A two-helix minibinder against a NIPSNAP domain-containing protein

The binder covered a mixed surface of helices and strands on its target, a NIPSNAP domain-containing protein from a Gemmatimonadota bacterium. This surface included a pocket of aromatic and aliphatic side chains, a hydrophobic stretch of strand, and charged residues nearby.

Target sequence: MRSSLPVLFATMTLALPLAGQAPPGHVYWAGFYQALPGKAAAYNKALTDIADPVLDELVRRKLMVSHVQLAQYSGAGENTNLVILEFPNWAALDSYEAKLDEACQAVLRKPWSEAAAGFAELRRLLRIEIYTPAGRRQ

Starting binder sequence: LTLKQRINFVLIEIQAEVDKVIEYLESEIENDPSGKDKKEYKKELKEAEKIWMTLDKLLAGVL

A model of the two together, with the target as the first chain:
Amino acid sequence: MRSSLPVLFATMTLALPLAGQAPPGHVYWAGFYQALPGKAAAYNKALTDIADPVLDELVRRKLMVSHVQLAQYSGAGENTNLVILEFPNWAALDSYEAKLDEACQAVLRKPWSEAAAGFAELRRLLRIEIYTPAGRRQ
Amino acid sequence: LTLKQRINFVLIEIQAEVDKVIEYLESEIENDPSGKDKKEYKKELKEAEKIWMTLDKLLAGVL
């Protein structure tokens, strides 16, 4: 049952390259969404065609660090989807709606309110939660 | 967080509760084969849908 010397070396190697912690000062916006009955595929397509290009532009502009659109595979939550936006600081979060609209106009040539108007027929936004890193001090 | 963003968190939750009311009213309309209360439920549904849309417009800048 005991590991040999090769397992010990692999463990040491894995420990060296990974910091694993979210950078201090980053702020996470978590949107909890529920696709309407029969609309999951259309909602996923709208995320790909409308939301992703605009969010990618925010990342390119350094106004957002990353974005992740997740579908719930298993869980007790009513949400079918979870969207996580990572911001470099509170100021970026505070201005994100205005910057989202600016990015939308640059990429899709229309205001965000127009580009996203169809989401009301596809899904509901249930709540937003804001998170900060729970990591240890360095 | 801005004041608008703080208020939006509350409005999102209110809109979610209005949506539950809409679902209830739609269910009652569908399950009333005689139509005895259907006129009143349809009036309430129209009012709830208007409230829902008003909230949605206030939230139009949110992802």

All structures and binding effects described here were predicted by computation, not measured.

Initially, binder F9 and I12, in the first helix, lay against target I128, while W52, in the second, touched target A120 and R124. The binder's last residue, L63, reached from a loop into the pocket. Each step mutated the working design, meaning the best binder so far, and was compared with it.

1. The first step combined Q5->M and L63->I. Q5, in the first helix, had hydrogen-bonded to the backbone of target L93 and D94, and L63 had nestled among target W29, L55, L85, L100 and W112. As a variant of the working design, this was a weaker predicted binder and was dropped. No reliable pose emerged to show which mutation was responsible.

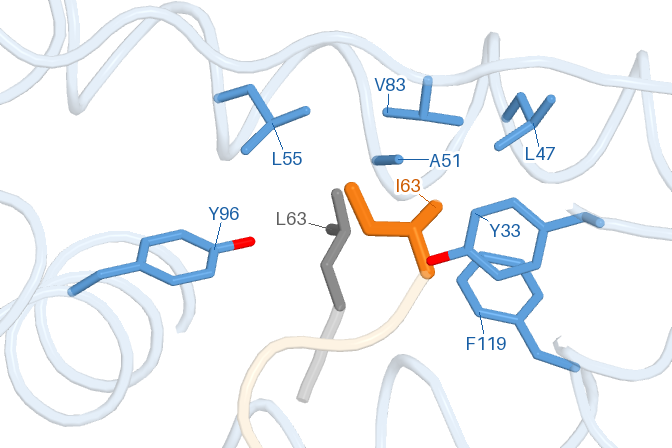
L63->I, with the old side chain gray, the new one orange, and target residues including Y33, L55 and V83 blue. These views use one predicted model apiece and draw its polar contacts as dashes; the text goes by what most predictions agree on, which may be fewer bonds.

2. D56->F altered a second-helix residue that grazed target A120, and L63->Y replaced the pocket leucine. Modelling suggested far poorer binding, and neither was kept. The binder could not be placed with confidence; either ring may have been hard to accommodate.

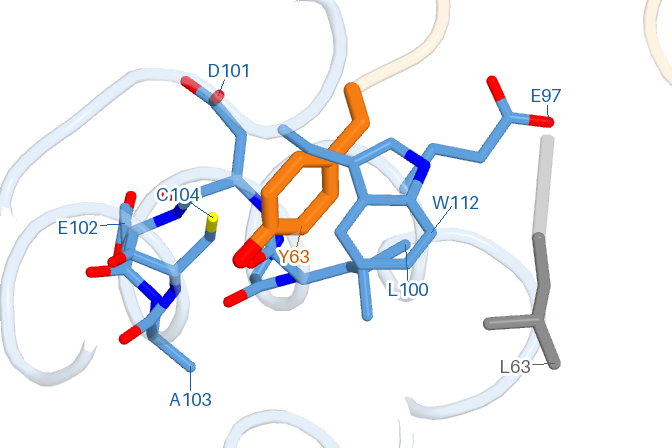
L63->Y, overlaid on the earlier pose, near target E97, L100 and W112.

3. F9->L shrank the side chain resting on target I128 and I130, while L63->W enlarged the one in the pocket. The pair was predicted to be strongly affinity-reducing and was discarded. The pose was uncertain, so crowding by tryptophan remained only a possibility.

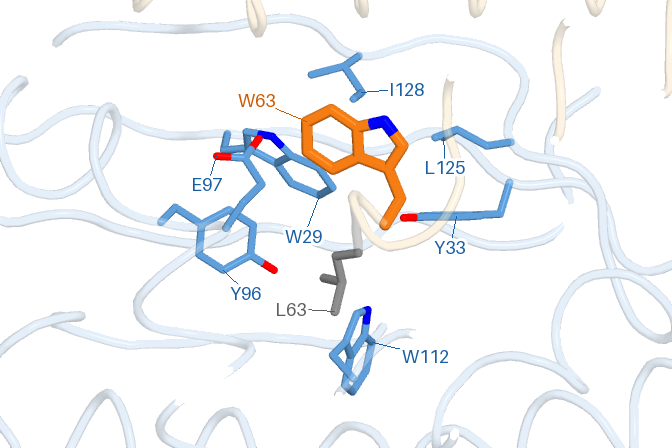
L63->W with target W29, Y33, Y96 and W112.

4. N8->H changed a first-helix residue that brushed target E97, accompanied by L63->I in the pocket. With these mutations, the modelled binder appeared to bind far less tightly, and both were dropped. No dependable structure explained the loss.

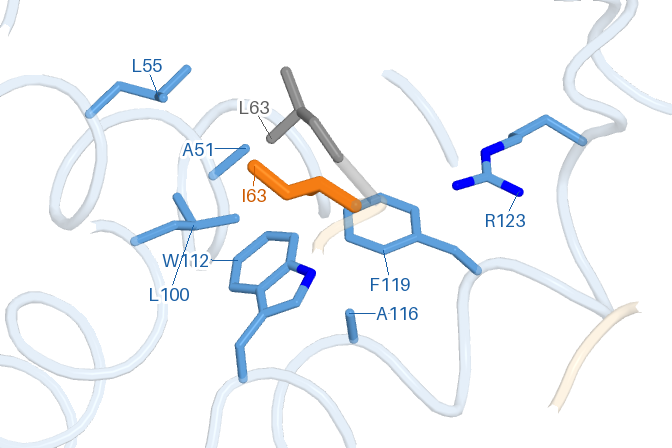
L63->I, overlaid on the earlier pose, near target L55, L100 and W112.

5. T2->H and W52->V came together. T2, in the opening loop, had touched target D94, and W52 had covered target A120 and R124. The variant probably bound worse, by prediction, and was set aside. Its pose was unresolved, though valine may have been too small to replace tryptophan.

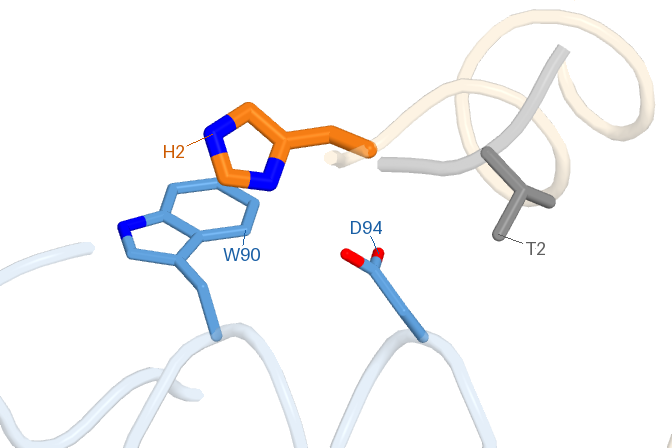
T2->H beside target W90 and D94.

6. L3->E and A16->K both lay in the first helix. L3 had made no lasting target contact, and A16 had scarcely reached target L126. This variant was a stronger predicted binder and became the working design. K16 lay against target L126 and hydrogen-bonded to its backbone, while E3 stayed free. Elsewhere, binder A60 gained a backbone bond to target W112, and F9 lost target I130. Lysine's reach plausibly helped, although it was not tested alone.

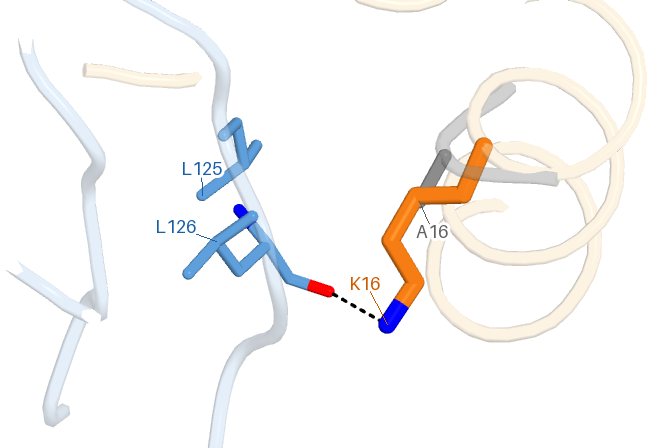
A16->K beside target L125 and L126.

7. N8->L replaced an amide that now hydrogen-bonded to target E97, and F9->Y added a hydroxyl to the ring on target I128. Calculation suggested much poorer binding, so neither was retained. No trustworthy pose was found; losing the bond or burying the hydroxyl could have been costly.

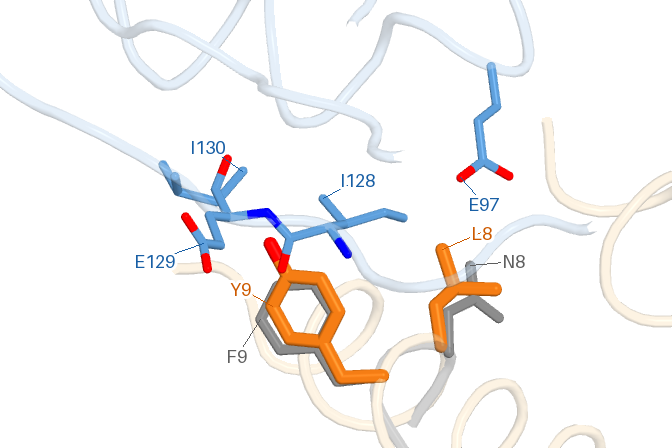
F9->Y and N8->L, overlaid on the earlier pose, near target E97, I128 and I130.

8. Q5->M was paired with K16->S. Q5 had engaged target L93 and D94, and K16 had held target L126. The predicted effect was sharply affinity-reducing, and the pair was rejected. The geometry was uncertain, but serine was probably too short to keep lysine's hydrogen bond.

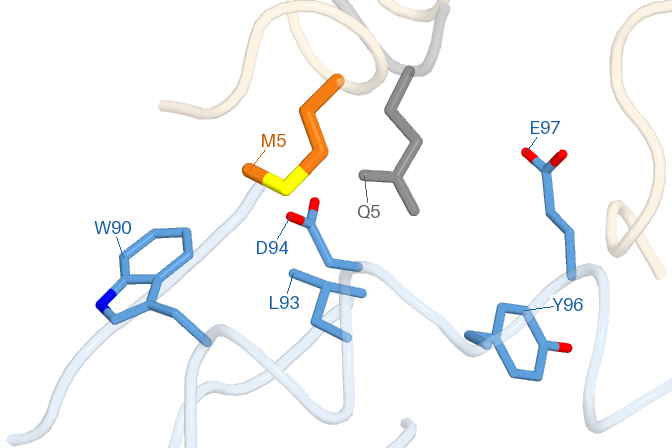
Q5->M near target L93, D94 and E97.

9. Q5->M and L63->I returned, now alongside E3 and K16. Q5 had bonded to target L93, and L63's pocket contacts now included target V83. The binder appeared in the calculation to bind far less tightly, and the working design stood. Again, no credible pose separated the two effects.

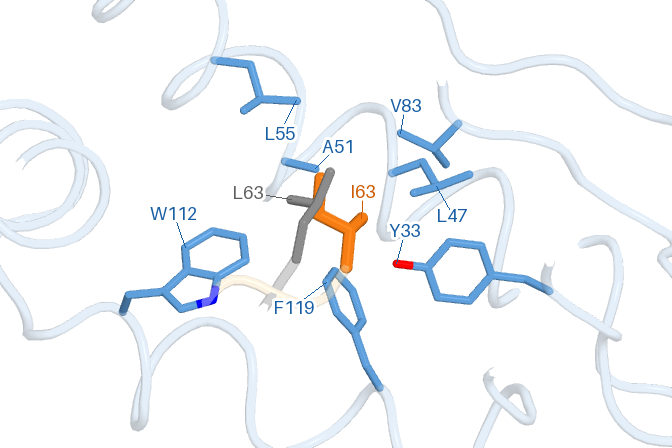
L63->I among target Y33, L55, V83 and W112.

10. N8->E changed the hydrogen-bond partner of target E97, and D19->E lengthened the first-helix acid paired with target R124. The variant probably bound about equally, as computed, and was not adopted. E19 kept the salt bridge, while E8 sat near the like charge of target E97. The pose shifted, and a salt bridge from binder K4 to that same glutamate may have offset the repulsion.

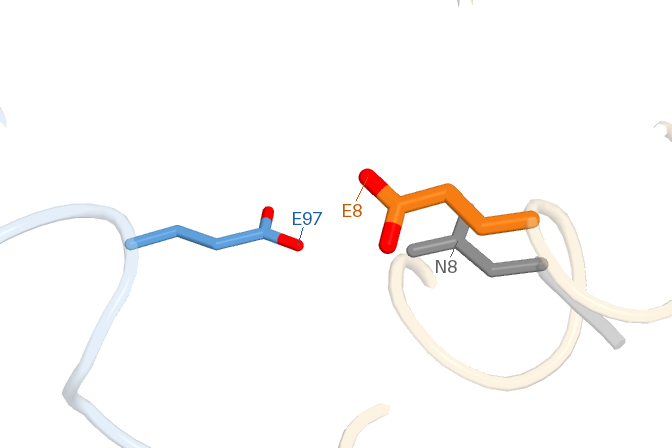
N8->E beside target E97.

11. Q5->N shortened the amide bonded to target L93, and D19->Y removed the acid facing target R124. Relative to the working design, this was a much weaker predicted binder and was dropped. In a shifted pose, N5 only skimmed target L93 and E97, and Y19 leaned on target R124. That packing apparently could not replace the lost polar interactions.

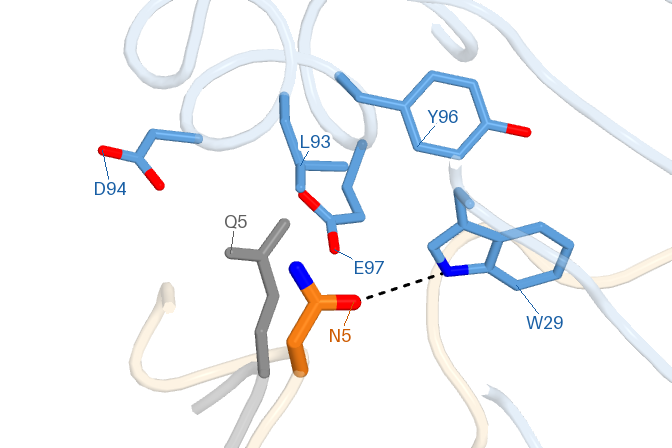
Q5->N near target L93, D94 and E97.

12. D19->S changed the salt-bridge partner of target R124, and L63->Q made the pocket residue polar. Modelling suggested far poorer binding, and both were discarded. No clear pose resulted, but losing a charge pair and burying an amide were both plausible costs.

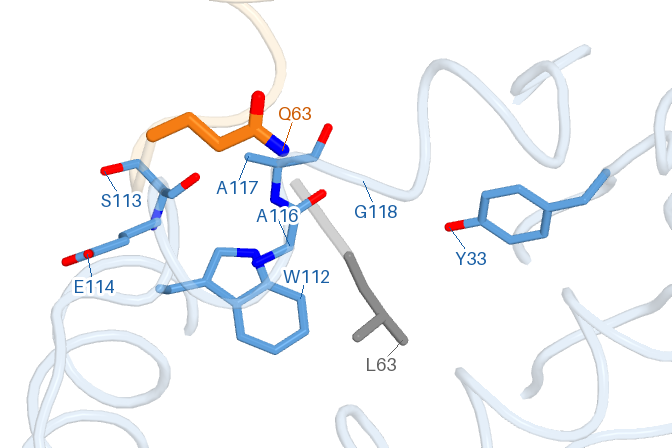
L63->Q, overlaid on the earlier pose, near target Y33, W112 and A116.

13. F9->L, at the contact with target I128, joined L63->Y in the pocket. The prediction classed the pair as affinity-reducing, and it was not kept. L9 still touched target I128, and Y63 fitted the pocket, reaching target L47, A51 and F119 and hydrogen-bonding to Q69. Binder L1, however, lost target W90, L93 and D94, so housing the ring may have cost contacts elsewhere.

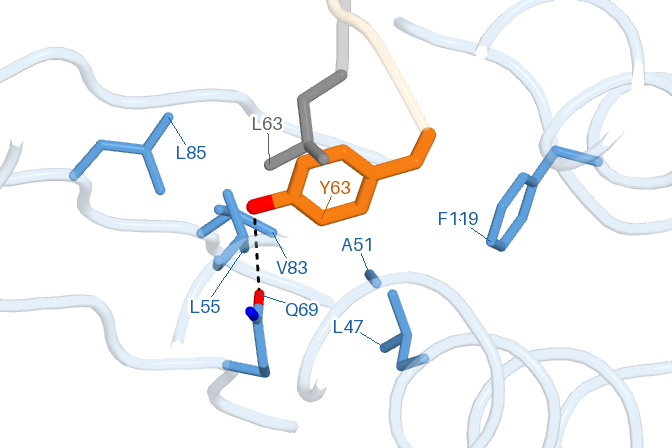
L63->Y among target L47, L55, Q69 and F119.

14. Q5->M was combined with D56->N. Q5 had contacted target L93 and D94, while D56 had hardly met target A120. With these mutations, the modelled binder appeared to bind more tightly, and it became the working design. The pose shifted: M5 made no steady contact and binder L1 let go of target W90, L93 and D94, but N56 hydrogen-bonded to the backbone of target A120 and R123 and touched R124. Unlike aspartate, asparagine can donate hydrogen bonds to backbone carbonyls, a likely advantage that this pairing did not isolate.

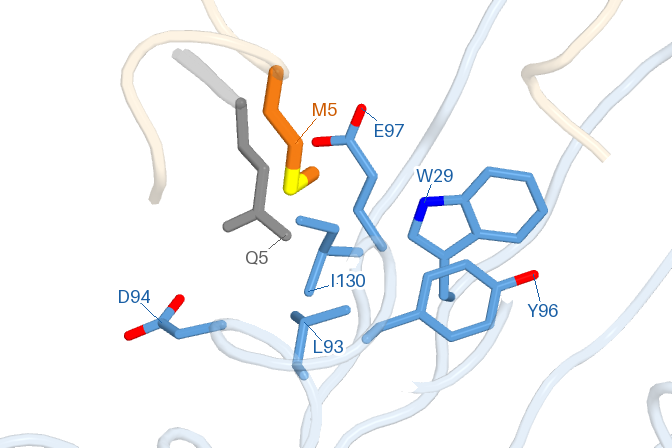
Q5->M near target W29, L93, D94 and E97.

15. N56->Y replaced that amide, and V62->I enlarged a tail residue that touched target W29 and L125 and made backbone bonds to target Y33 and R123. The variant was expected to bind far worse and was dropped. Its placement was unreliable, but tyrosine presumably could not reproduce the amide's bonds.

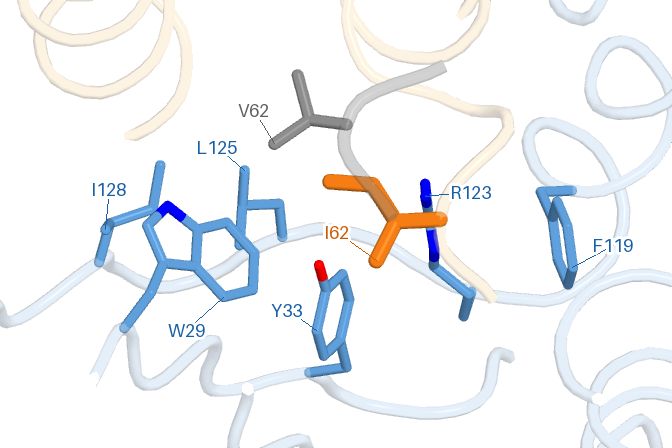
V62->I, overlaid on the earlier pose, near target W29, Y33 and L125.

16. Q15->N and L59->K changed one residue in each helix. Q15 had lightly touched target R124 and L125, and L59 had brushed target R123. This variant was a far weaker predicted binder and was rejected. N15 made no steady contact, K59 met target L125, and binder K16 lost its bond to target L126. These changes did not readily explain so large a loss.

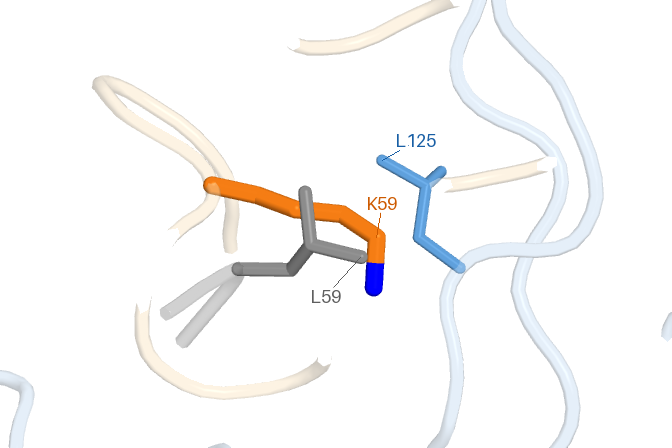
L59->K beside target L125.

17. G61->S and L63->I both altered the tail. G61 had made a backbone bond to target W112, and L63 had touched target L55, V83, L85 and W112. Calculation suggested essentially unchanged binding, so the working design stayed. S61 kept the bond, and I63 settled among target W29, L55, L85, L100 and W112. Tolerance of isoleucine thus seemed to depend on the rest of the binder.

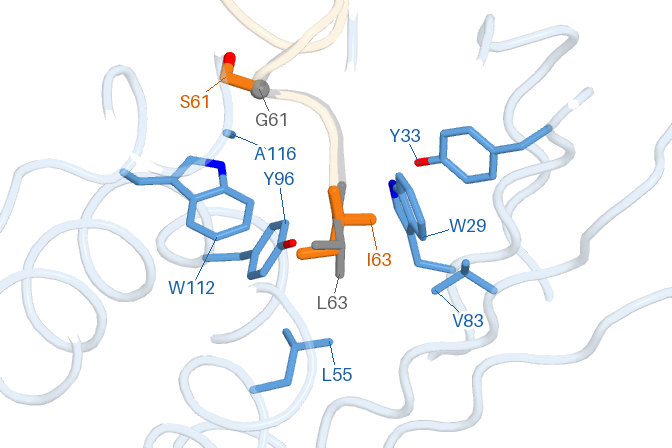
L63->I and G61->S among target W29, Y33, L55 and W112.

18. F9->Y modified the ring on target I128, and N56->V replaced the amide bonded to target A120 and R123. The pair was predicted to be strongly affinity-reducing and was dropped. No firm pose emerged. Valine's side chain cannot hydrogen-bond, but Y9, also present in step 7, may have contributed.

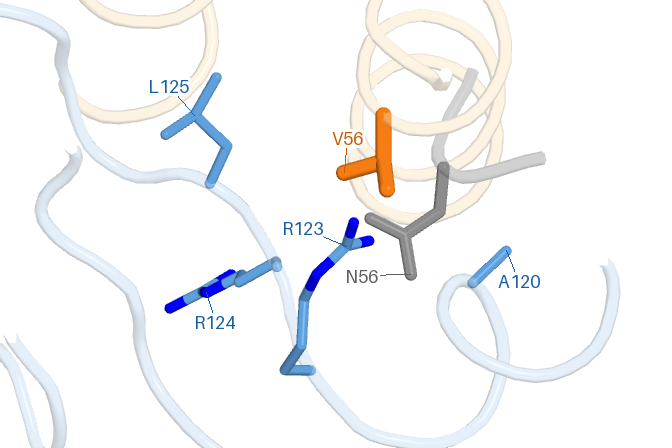
N56->V near target A120, R123 and R124.

19. A60->F enlarged a second-helix residue lying against target A117 and A120, and L63->D made the pocket residue acidic. The modelled binder appeared to bind far less tightly, and neither mutation was kept. The pose was undetermined; crowding by the ring and burial of a charge were both plausible causes.

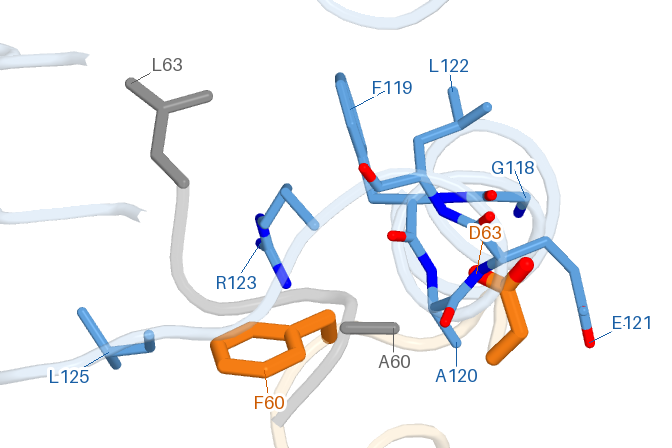
L63->D and A60->F, overlaid on the earlier pose, near target F119, A120 and R123.

The best design overall came from step 14 and carried L3->E, Q5->M, A16->K and D56->N. It was predicted to bind far better than the starting binder, with a confidently modelled interface.

Final binder sequence: LTEKMRINFVLIEIQKEVDKVIEYLESEIENDPSGKDKKEYKKELKEAEKIWMTLNKLLAGVL

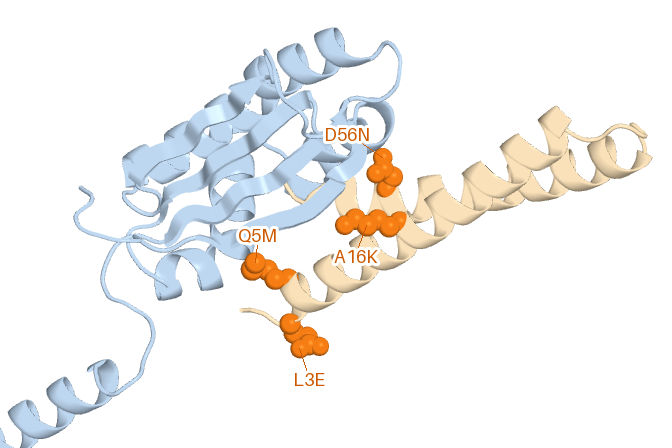
The final complex, with the target pale blue, the binder pale orange, and side chains differing from the start as orange spheres.

The predictions favored hydrophobic anchors supported by hydrogen bonds to the target's backbone. In the binder's tail, leucine at 63 suited the pocket of target L55, V83, L85 and W112, while the backbone of residues 60 to 62 bonded to target R123, W112 and Y33. In the first helix, the favored arrangement placed F9 and I12 on target I128, a long donor at 16 against the backbone of target L126, and an acid at 19, aspartate or apparently glutamate, opposite target R124. In the second helix, it placed W52 on target R124, asparagine at 56 against the backbone of target A120 and R123, and a small residue at 60. Binder E3 and M5 were carried along without steady contacts.

The predictions disfavored variants with aromatic, polar or charged residues at binder position 63, and tolerated isoleucine there in only one setting. They also disfavored variants that replaced F9, shortened K16 or W52, removed the charge at 19, put valine or a ring at 56, or enlarged A60. Because every step paired two mutations, these preferences for individual positions remained inferences.